# An antibody Fv against a Uma2 family endonuclease

The starting design is an antibody Fv that lays its hydrophobic CDR-H3 along a strand of the target, a Uma2 family endonuclease from Chloroflexota. CDR-H1 and CDR-H2 meet a helix and the loop after it, while CDR-L1 covers a nonpolar patch. All structures and binding effects here come from computation, and none has been measured.

Target: MSEGLENRERDLEKKRKDYAEGGIPEYWIIDPQEQKITVLKLEGVAYAVHGEFAPGVSASSALLNGFSVDVEAVFAAAKQ

Starting design: VH: QVQLQQWGAGLLKPSETLSLTCAVYGVSFRGYIWYWIRQPPGKGLEWIGEIIHSGSTNYNPSLKSRVTISVDTSKNQFSLKLSSVTAADTAVYYCARNLLFLIIIGLDGLSIWGQGTMVTVSS VL: DIQMTQSPSSLSASVGDRVTITCRASQSVFFLLNWYQQKPGKAPKLLIYAASSLESGVPSRFSGSGSGTDFTLTISSLQPEDFATYYCQQGYDDSLTFGQGTKLEIK

Computed backbone of the complex, before any changes:
């Protein structure tokens, strides 16, 4: 049971590090179990959390002005 | 302005290694994801893999045992090697780059493409 | 792995027609769906990203809609240069998977 969670956390940490080393400016993580969207912004050599967005608000880009998604709609559509 | 130019040998015998290079002009290699995609004649598109500036790669599981993608940041180039080719590897091979800096688990689309290289593996 | 199925596989239409092409994912890809146009002998061209966002320089007659598993590309008034093959593509699960394509032909 905890093995799957530890593997997921290890995979996310690796991607976060790899993307930061590759200079990727913004990175979005969609988590269906937690029903949240995490937006990370590259600051220097590491990611800072721009926001964690749950149903009831819109997830916004830190870098692309005007781009956002309705979190409730995103996760409601997944139940189609 | 931004341009991808690709080259490599277009005719191979079975068991040889396919080797293609993609040169990047007009944009920094850092900050984007760089892809190899192929298309067998008359068929659809197949993702081969991707690489970022740090050298980190992600490969199509069906090809992973035979694929190597590498980067030469000093030349602003990245390459594809596909070992042990067969006739099934005959395809047009494309290099490509993602759209912008907005990465949603690899989703902002492939906006810049190389011209394509036809690779034929003789039977 | 996530499989993408396009419908129809081909269709014939006339200039001025409204055309719809659908794409279905085997599991939810949320809004992480892109559309491409490809003409013979050319590389694919990105039309729509993130389900409904129009790529720069793409005519406004193209639009995308849908989320989850069902997505639609619409051409509101078909032009002669729109005859091509269209592909959807998902990137949710770290693997890029393309639909099999929809060939749009002149009637």
């Amino acid at each position: 049971m905890s093995e799957g969670l530890e593997n997921r956390e290890r995979d996310l940490e690796k991607k976060r590090k790899d993307y930061a080393e590759g200079g990727i400016p913004e990175y979005w993580i969609i988590d269906p179990q937690e029903q949240k969207i995490t937006v990370l912004k590259l600051e220097g050599v590491a990611y800072a959390v721009h926001g964690e967005f749950a149903p009831g608000v819109s997830a916004s880009s830190a870098l692309l002005n005007g781009f956002s998604v309705d979190v409730e709609a995103v996760f409601a559509a997944a139940k189609q | 302005q931004v341009q991808l130019q690709q080259w490599g040998a277009g005719l191979l015998k079975p068991s040889e290694t396919l080797s293609l290079t993609c040169a990047v002009y007009g944009v920094s290699f850092r900050g984007y994801i760089w892809y190899w995609i192929r298309q067998p004649p008359g068929k659809g598109l197949e993702w081969i893999g991707e690489i970022i500036h740090s050298g980190s790669t992600n490969y199509n599981p069906s090809l992973k045992s035979r694929v190597t993608i590498s980067v030469d940041t000093s030349k602003n180039q990245f390459s594809l090697k596909l070992s042990s080719v067969t006739a099934a590897d005959t395809a047009v091979y494309y290099c490509a780059r993602n759209l912008l800096f907005l990465i949603i688990i690899g989703l902002d689309g492939l906006s810049i493409w190389g011209q394509g290289t036809m690779v034929t593996v003789s039977s | 792995d996530i499989q993408m199925t396009q419908s129809p596989s081909s269709l014939s239409a006339s200039v001025g027609d409204r055309v719809t092409i659908t794409c279905r994912a085997s599991q939810s890809v949320f809004f992480l769906l892109n559309w491409y146009q490809q003409k013979p002998g050319k590389a694919p061209k990105l039309l729509i990203y993130a389900a409904s966002s129009l790529e720069s320089g793409v005519p406004s007659r193209f639009s995308g809609s849908g989320s989850g598993t069902d997505f639609t590309l619409t051409i509101s008034s078909l032009q002669p240069e729109d005859f091509a093959t269209y592909y959807c593509q998902q990137g949710y699960d770290d693997s890029l998977t393309f639909g099999q394509g929809t060939k749009l032909e002149i009637k």

Binder residues are marked HC (heavy chain) or LC (light chain), and unmarked residues belong to the target. Numbering is sequential along each chain.

## CDR-H1 and CDR-H2 at the helix end

HC Gly31Trp replaces a CDR-H1 glycine whose backbone hydrogen-bonds to that of target Gly22. Against the target, this mutant is predicted to perform worse than the starting design. The tryptophan rests against Gly23 and Pro25, but the hydrogen bond disappears, as does the contact between HC Arg30 and Gly22. This close approach probably leaves little room for a side chain.

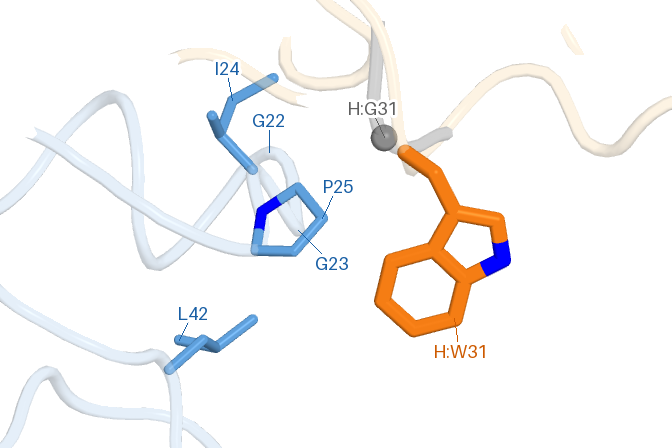
HC Gly31Trp near target Gly22, Gly23 and Pro25, with the old residue in gray, the new in orange and the target in blue. Only one of the repeated predictions is pictured each time, with dashes for its possible hydrogen bonds; the description keeps to bonds found in a majority of the models.

HC Ser54Arg alters a CDR-H2 serine lying against target Glu21. Predicted affinity following the substitution is essentially unchanged. Arginine keeps the contact but forms no salt bridge, which may be why its complementary charge adds nothing.

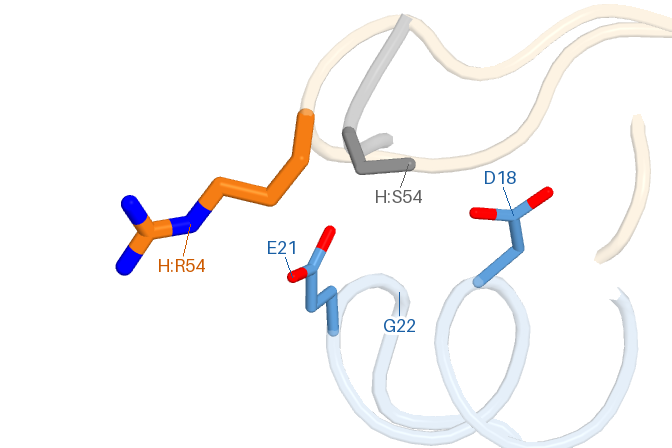
HC Ser54Arg beside target Asp18, Glu21 and Gly22.

## CDR-H3 and its flanking loops

HC Leu100Phe and HC Phe101Leu swap neighbors in CDR-H3. The original leucine has no stable target contact, while the phenylalanine touches Pro25 and pairs its backbone with Glu26. In summary, the swap is a neutral change in the prediction. HC Phe100 reaches Leu64 and HC Ile103 gains Tyr27, while HC Leu101 keeps Pro25 but loses the backbone bond. Gains and losses may cancel.

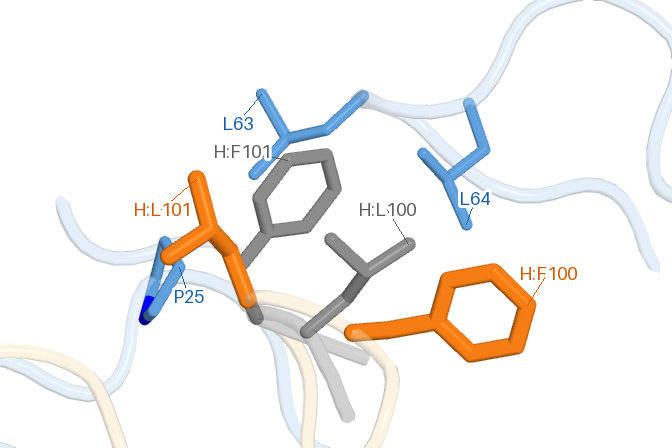
HC Leu100Phe and HC Phe101Leu with target Pro25, Leu63 and Leu64.

LC Ser53Asp changes a CDR-L2 serine that grazes target Phe67. With it in place, the modelled binder appears to match the starting design. Aspartate makes fuller contact with the ring, while HC His53 loses Gly22. A carboxylate probably gains little from a nonpolar partner.

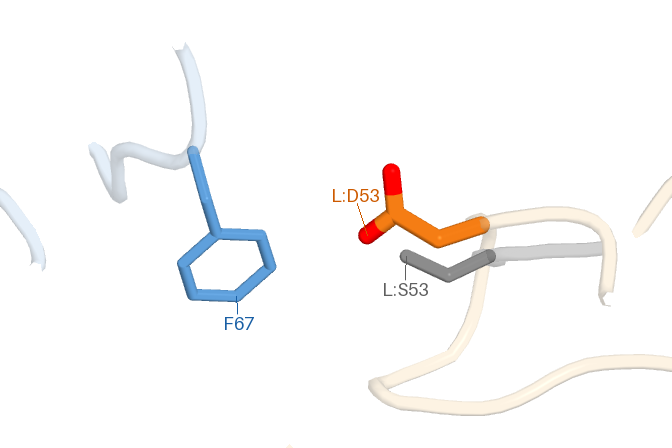
LC Ser53Asp beside target Phe67.

HC Ile52Pro replaces a CDR-H2 side chain seated on Asp18 and Tyr19 of the target helix. This mutant is predicted to perform worse than the starting design. Proline makes no lasting contact, and HC Leu102 loses Glu26, although HC Ser54 gains a hydrogen bond to the Asp18 backbone. Lost packing or proline's backbone constraint could be responsible.

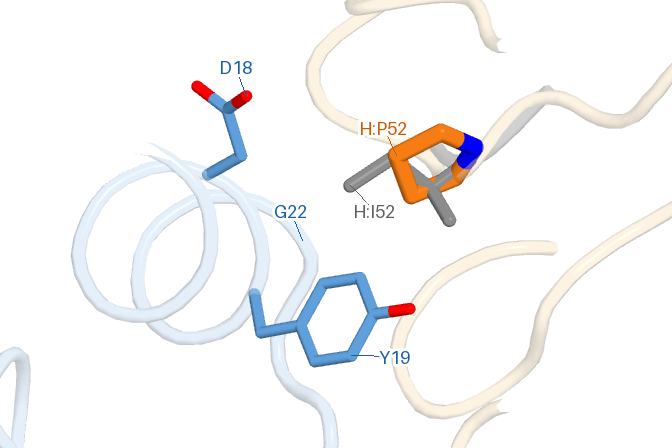
HC Ile52Pro with target Asp18, Tyr19 and Gly22.

HC Ile103Phe enlarges a CDR-H3 residue that touches Ile24 and hydrogen-bonds, backbone to backbone, with Glu26 and Trp28. Computed affinity turns out about the same. Phenylalanine trades those interactions for packing against Trp28, and HC Leu102 loses Glu26. Aromatic contact may compensate for the lost strand pairing.

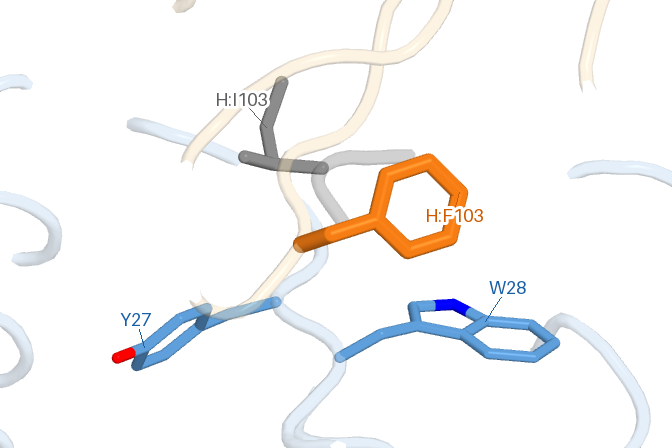
HC Ile103Phe near target Tyr27 and Trp28, with the old binder overlaid on the new pose.

HC Leu100Gly removes a CDR-H3 side chain that has no steady hold on the target. The predicted result is an improvement, and this mutant becomes the current lead. Glycine only brushes Pro25, and HC Phe101 loses its packing there, so local contacts do not explain the gain. Glycine may let the loop settle differently: HC Ile103 now lies against Ser61, Leu64 and Phe67.

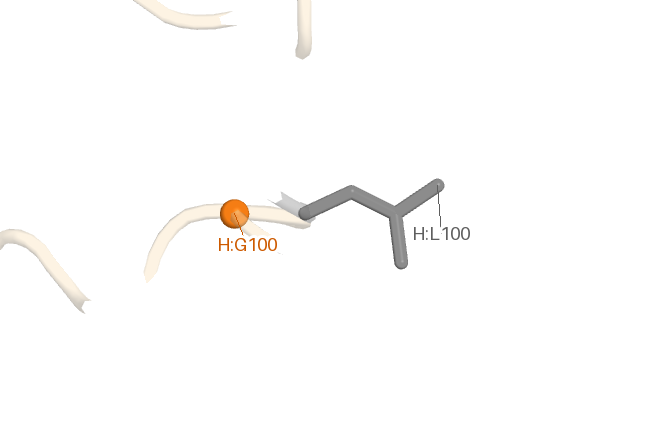
HC Leu100Gly, with no target residue near enough to be drawn.

## The helix face and the CDR-L1 patch

HC Ser54Pro and LC Leu32Phe change residues touching target Glu21 and Ile30, respectively. With both in place, the binder is expected to match the current lead. Each new residue keeps its partner. HC Leu102 gains Phe67, while HC Ile52 loses Asp18 and HC Ile105 loses Tyr27, suggesting that packing is merely redistributed.

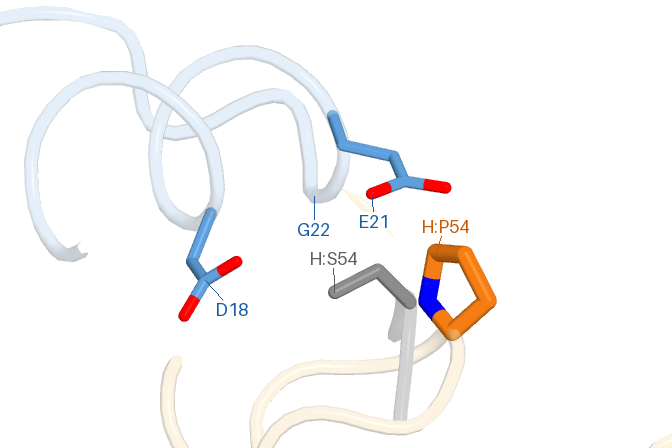
HC Ser54Pro beside target Asp18, Glu21 and Gly22.

HC Ile52Tyr and HC Ser56Gly alter the isoleucine on Asp18 and Tyr19 and the serine that touches and hydrogen-bonds to Asp18. Against the target, the pair is predicted to fare worse than the current lead. Tyrosine preserves the isoleucine's contacts, but glycine scarcely reaches Asp18. Losing the serine's hydrogen bond is a plausible cause, though neither substitution is tested alone.

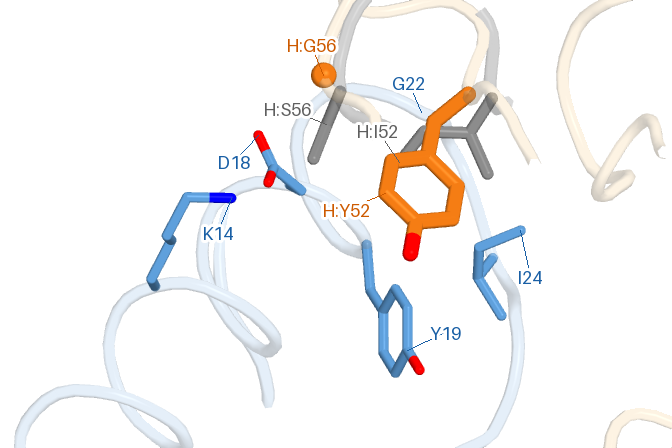
HC Ile52Tyr and HC Ser56Gly with target Lys14, Asp18 and Tyr19.

## Around the target's strand and adjoining loops

HC Gly31Arg and HC Leu102Tyr replace the glycine bonded to Gly22 and a CDR-H3 leucine resting on Leu64. Predicted affinity following these substitutions is lower. Arginine retains the backbone bond and touches Pro25, tyrosine shifts to Leu63, and HC Ile105 gains Ile24. Added bulk at either site may be unfavorable, even with the hydrogen bond intact.

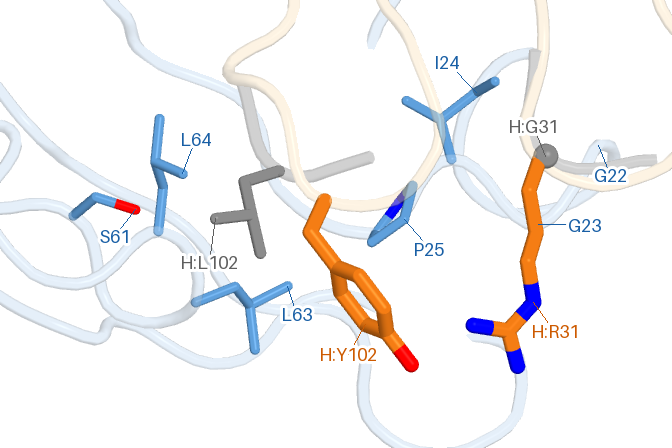
HC Gly31Arg and HC Leu102Tyr with target Gly22, Pro25, Leu63 and Leu64.

HC Ile103Leu comes with LC Phe30Tyr. The isoleucine contacts Ser61, Leu64 and Phe67, and the CDR-L1 phenylalanine covers Ile30, Pro32, Val74, Phe75 and Ala78. Overall, the computed change is neutral. Leucine sits against Tyr19, Ile24 and Tyr27 and pairs its backbone with Glu26 and Trp28, while tyrosine keeps the patch except for Pro32. CDR-H3 may have alternative placements of similar merit.

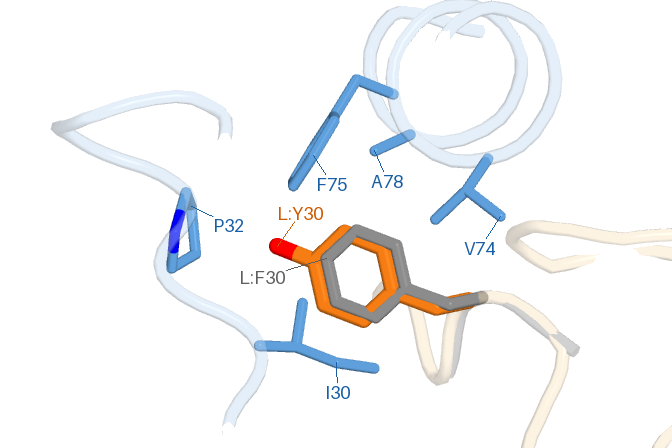
LC Phe30Tyr among target Ile30, Pro32, Val74, Phe75 and Ala78.

HC Asn98Ser shortens a residue at the base of CDR-H3 that lacks a persistent target contact. With serine in place, the modelled binder appears to equal the current lead. Serine finds no partner either, so this small polar exchange probably matters little to the interface.

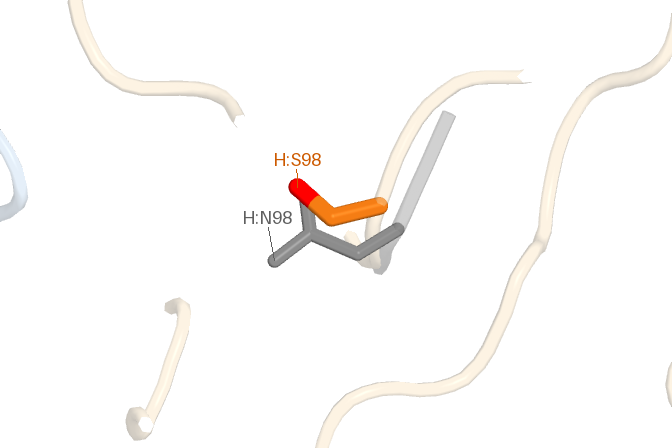
HC Asn98Ser, with no target residue within drawing range.

HC Gly31Ile and HC Ser54Thr put branched side chains at the positions that meet Gly22 and Glu21, respectively. The mutant is predicted to perform worse than the current lead. Isoleucine loses the backbone bond and only skims Gly23, Ile24 and Pro25, while threonine just reaches Gly22. HC Arg30 loses Gly23 and HC Ile52 loses Asp18. New polar links, from HC Glu50 to Lys15 and Tyr19 and from HC His53 to Gly22, apparently do not compensate. Crowding at HC position 31 would fit the earlier mutants, but threonine may contribute.

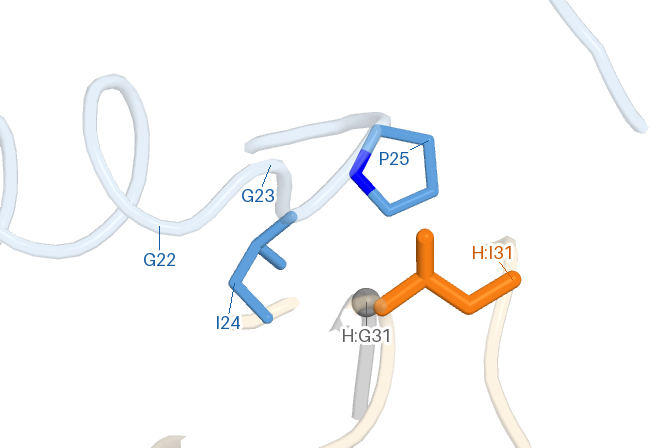
HC Gly31Ile beside target Gly22, Gly23, Ile24 and Pro25.

HC Leu102Thr and LC Phe30Trp change the leucine on Leu64 and the phenylalanine on the nonpolar patch around Val74. Computed affinity turns out lower. Threonine makes only glancing contact with Glu26 and Ser61. Tryptophan keeps the whole patch, but LC Leu32 loses Ile30. The cost could come from reduced hydrophobic packing in CDR-H3, from the larger ring displacing a neighbor, or both.

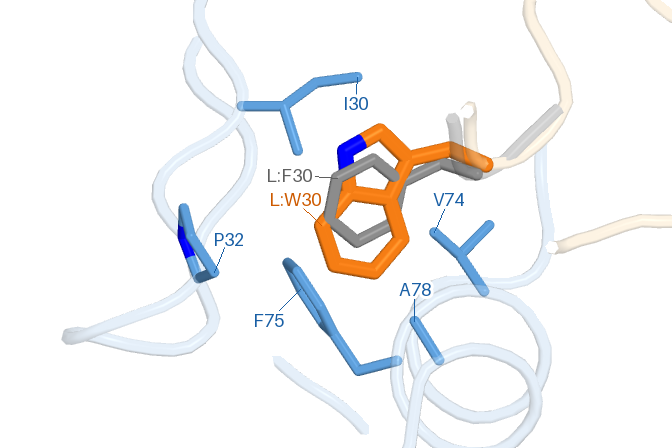
LC Phe30Trp among target Ile30, Pro32, Val74, Phe75 and Ala78.

HC Ile104Thr and HC Leu107Gly replace a CDR-H3 isoleucine that now only grazes Trp28 and a leucine with no regular target contact. The prediction for the pair is an improvement, and both are carried forward. Threonine lies against Trp28 and hydrogen-bonds through its backbone to Tyr19, which the glycine lightly touches. HC Glu50 gains a salt bridge to Lys15, HC Leu102 reaches Phe67, and LC Tyr92 hydrogen-bonds to Arg8, while HC Ile52 loses Tyr19. Shedding underused hydrophobic bulk may let the Fv reseat, although neither substitution can be credited alone.

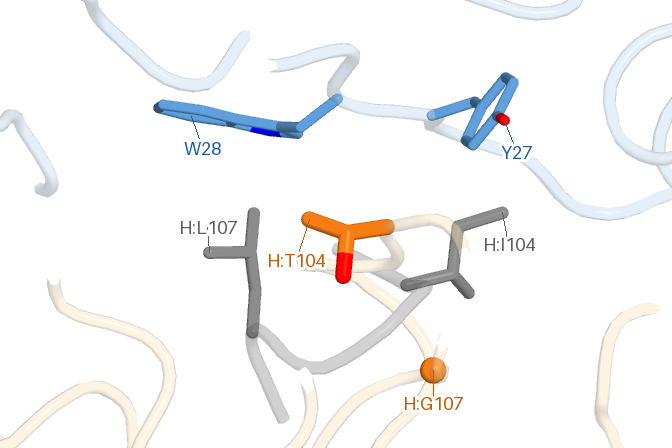
HC Ile104Thr and HC Leu107Gly near target Tyr27 and Trp28, with the old binder overlaid on the new pose.

## The whole interface

The best design carries HC Leu100Gly, HC Ile104Thr and HC Leu107Gly. It is predicted to bind far better than the starting design, with moderate confidence in the modelled interface.

Final design: VH: QVQLQQWGAGLLKPSETLSLTCAVYGVSFRGYIWYWIRQPPGKGLEWIGEIIHSGSTNYNPSLKSRVTISVDTSKNQFSLKLSSVTAADTAVYYCARNLGFLITIGGDGLSIWGQGTMVTVSS VL: DIQMTQSPSSLSASVGDRVTITCRASQSVFFLLNWYQQKPGKAPKLLIYAASSLESGVPSRFSGSGSGTDFTLTISSLQPEDFATYYCQQGYDDSLTFGQGTKLEIK

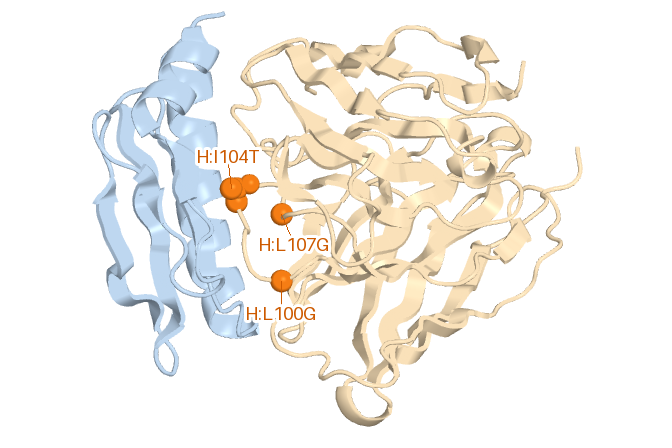
The final complex, with the target in pale blue, the binder in pale orange and the side chains that differ from the start as orange spheres.

The predictions favor a CDR-H3 that is hydrophobic where it meets the target and lean elsewhere. HC Phe101, HC Leu102 and HC Ile103 together cover Leu64, Phe67, Trp28, Tyr19 and Ile24, and the backbones of HC Thr104 and HC Ile105 bond to Tyr19. Glycine suits HC position 100 and, alongside that threonine, HC position 107.

Aromatic LC Phe30 and LC Phe31, with nonpolar LC Leu32, cover the patch around Ile30 and Val74. Charged helix residues take polar partners: HC Ser56 for Asp18, HC Glu50 and LC Asp94 for Lys15, and LC Tyr92 for Arg8.

The predictions argue against bulk at HC Gly31 and proline at HC position 52. On the weaker evidence of paired substitutions, they also favor keeping HC Ser56 and HC Leu102. Adding charge at HC position 54 or LC position 53 brings no predicted benefit.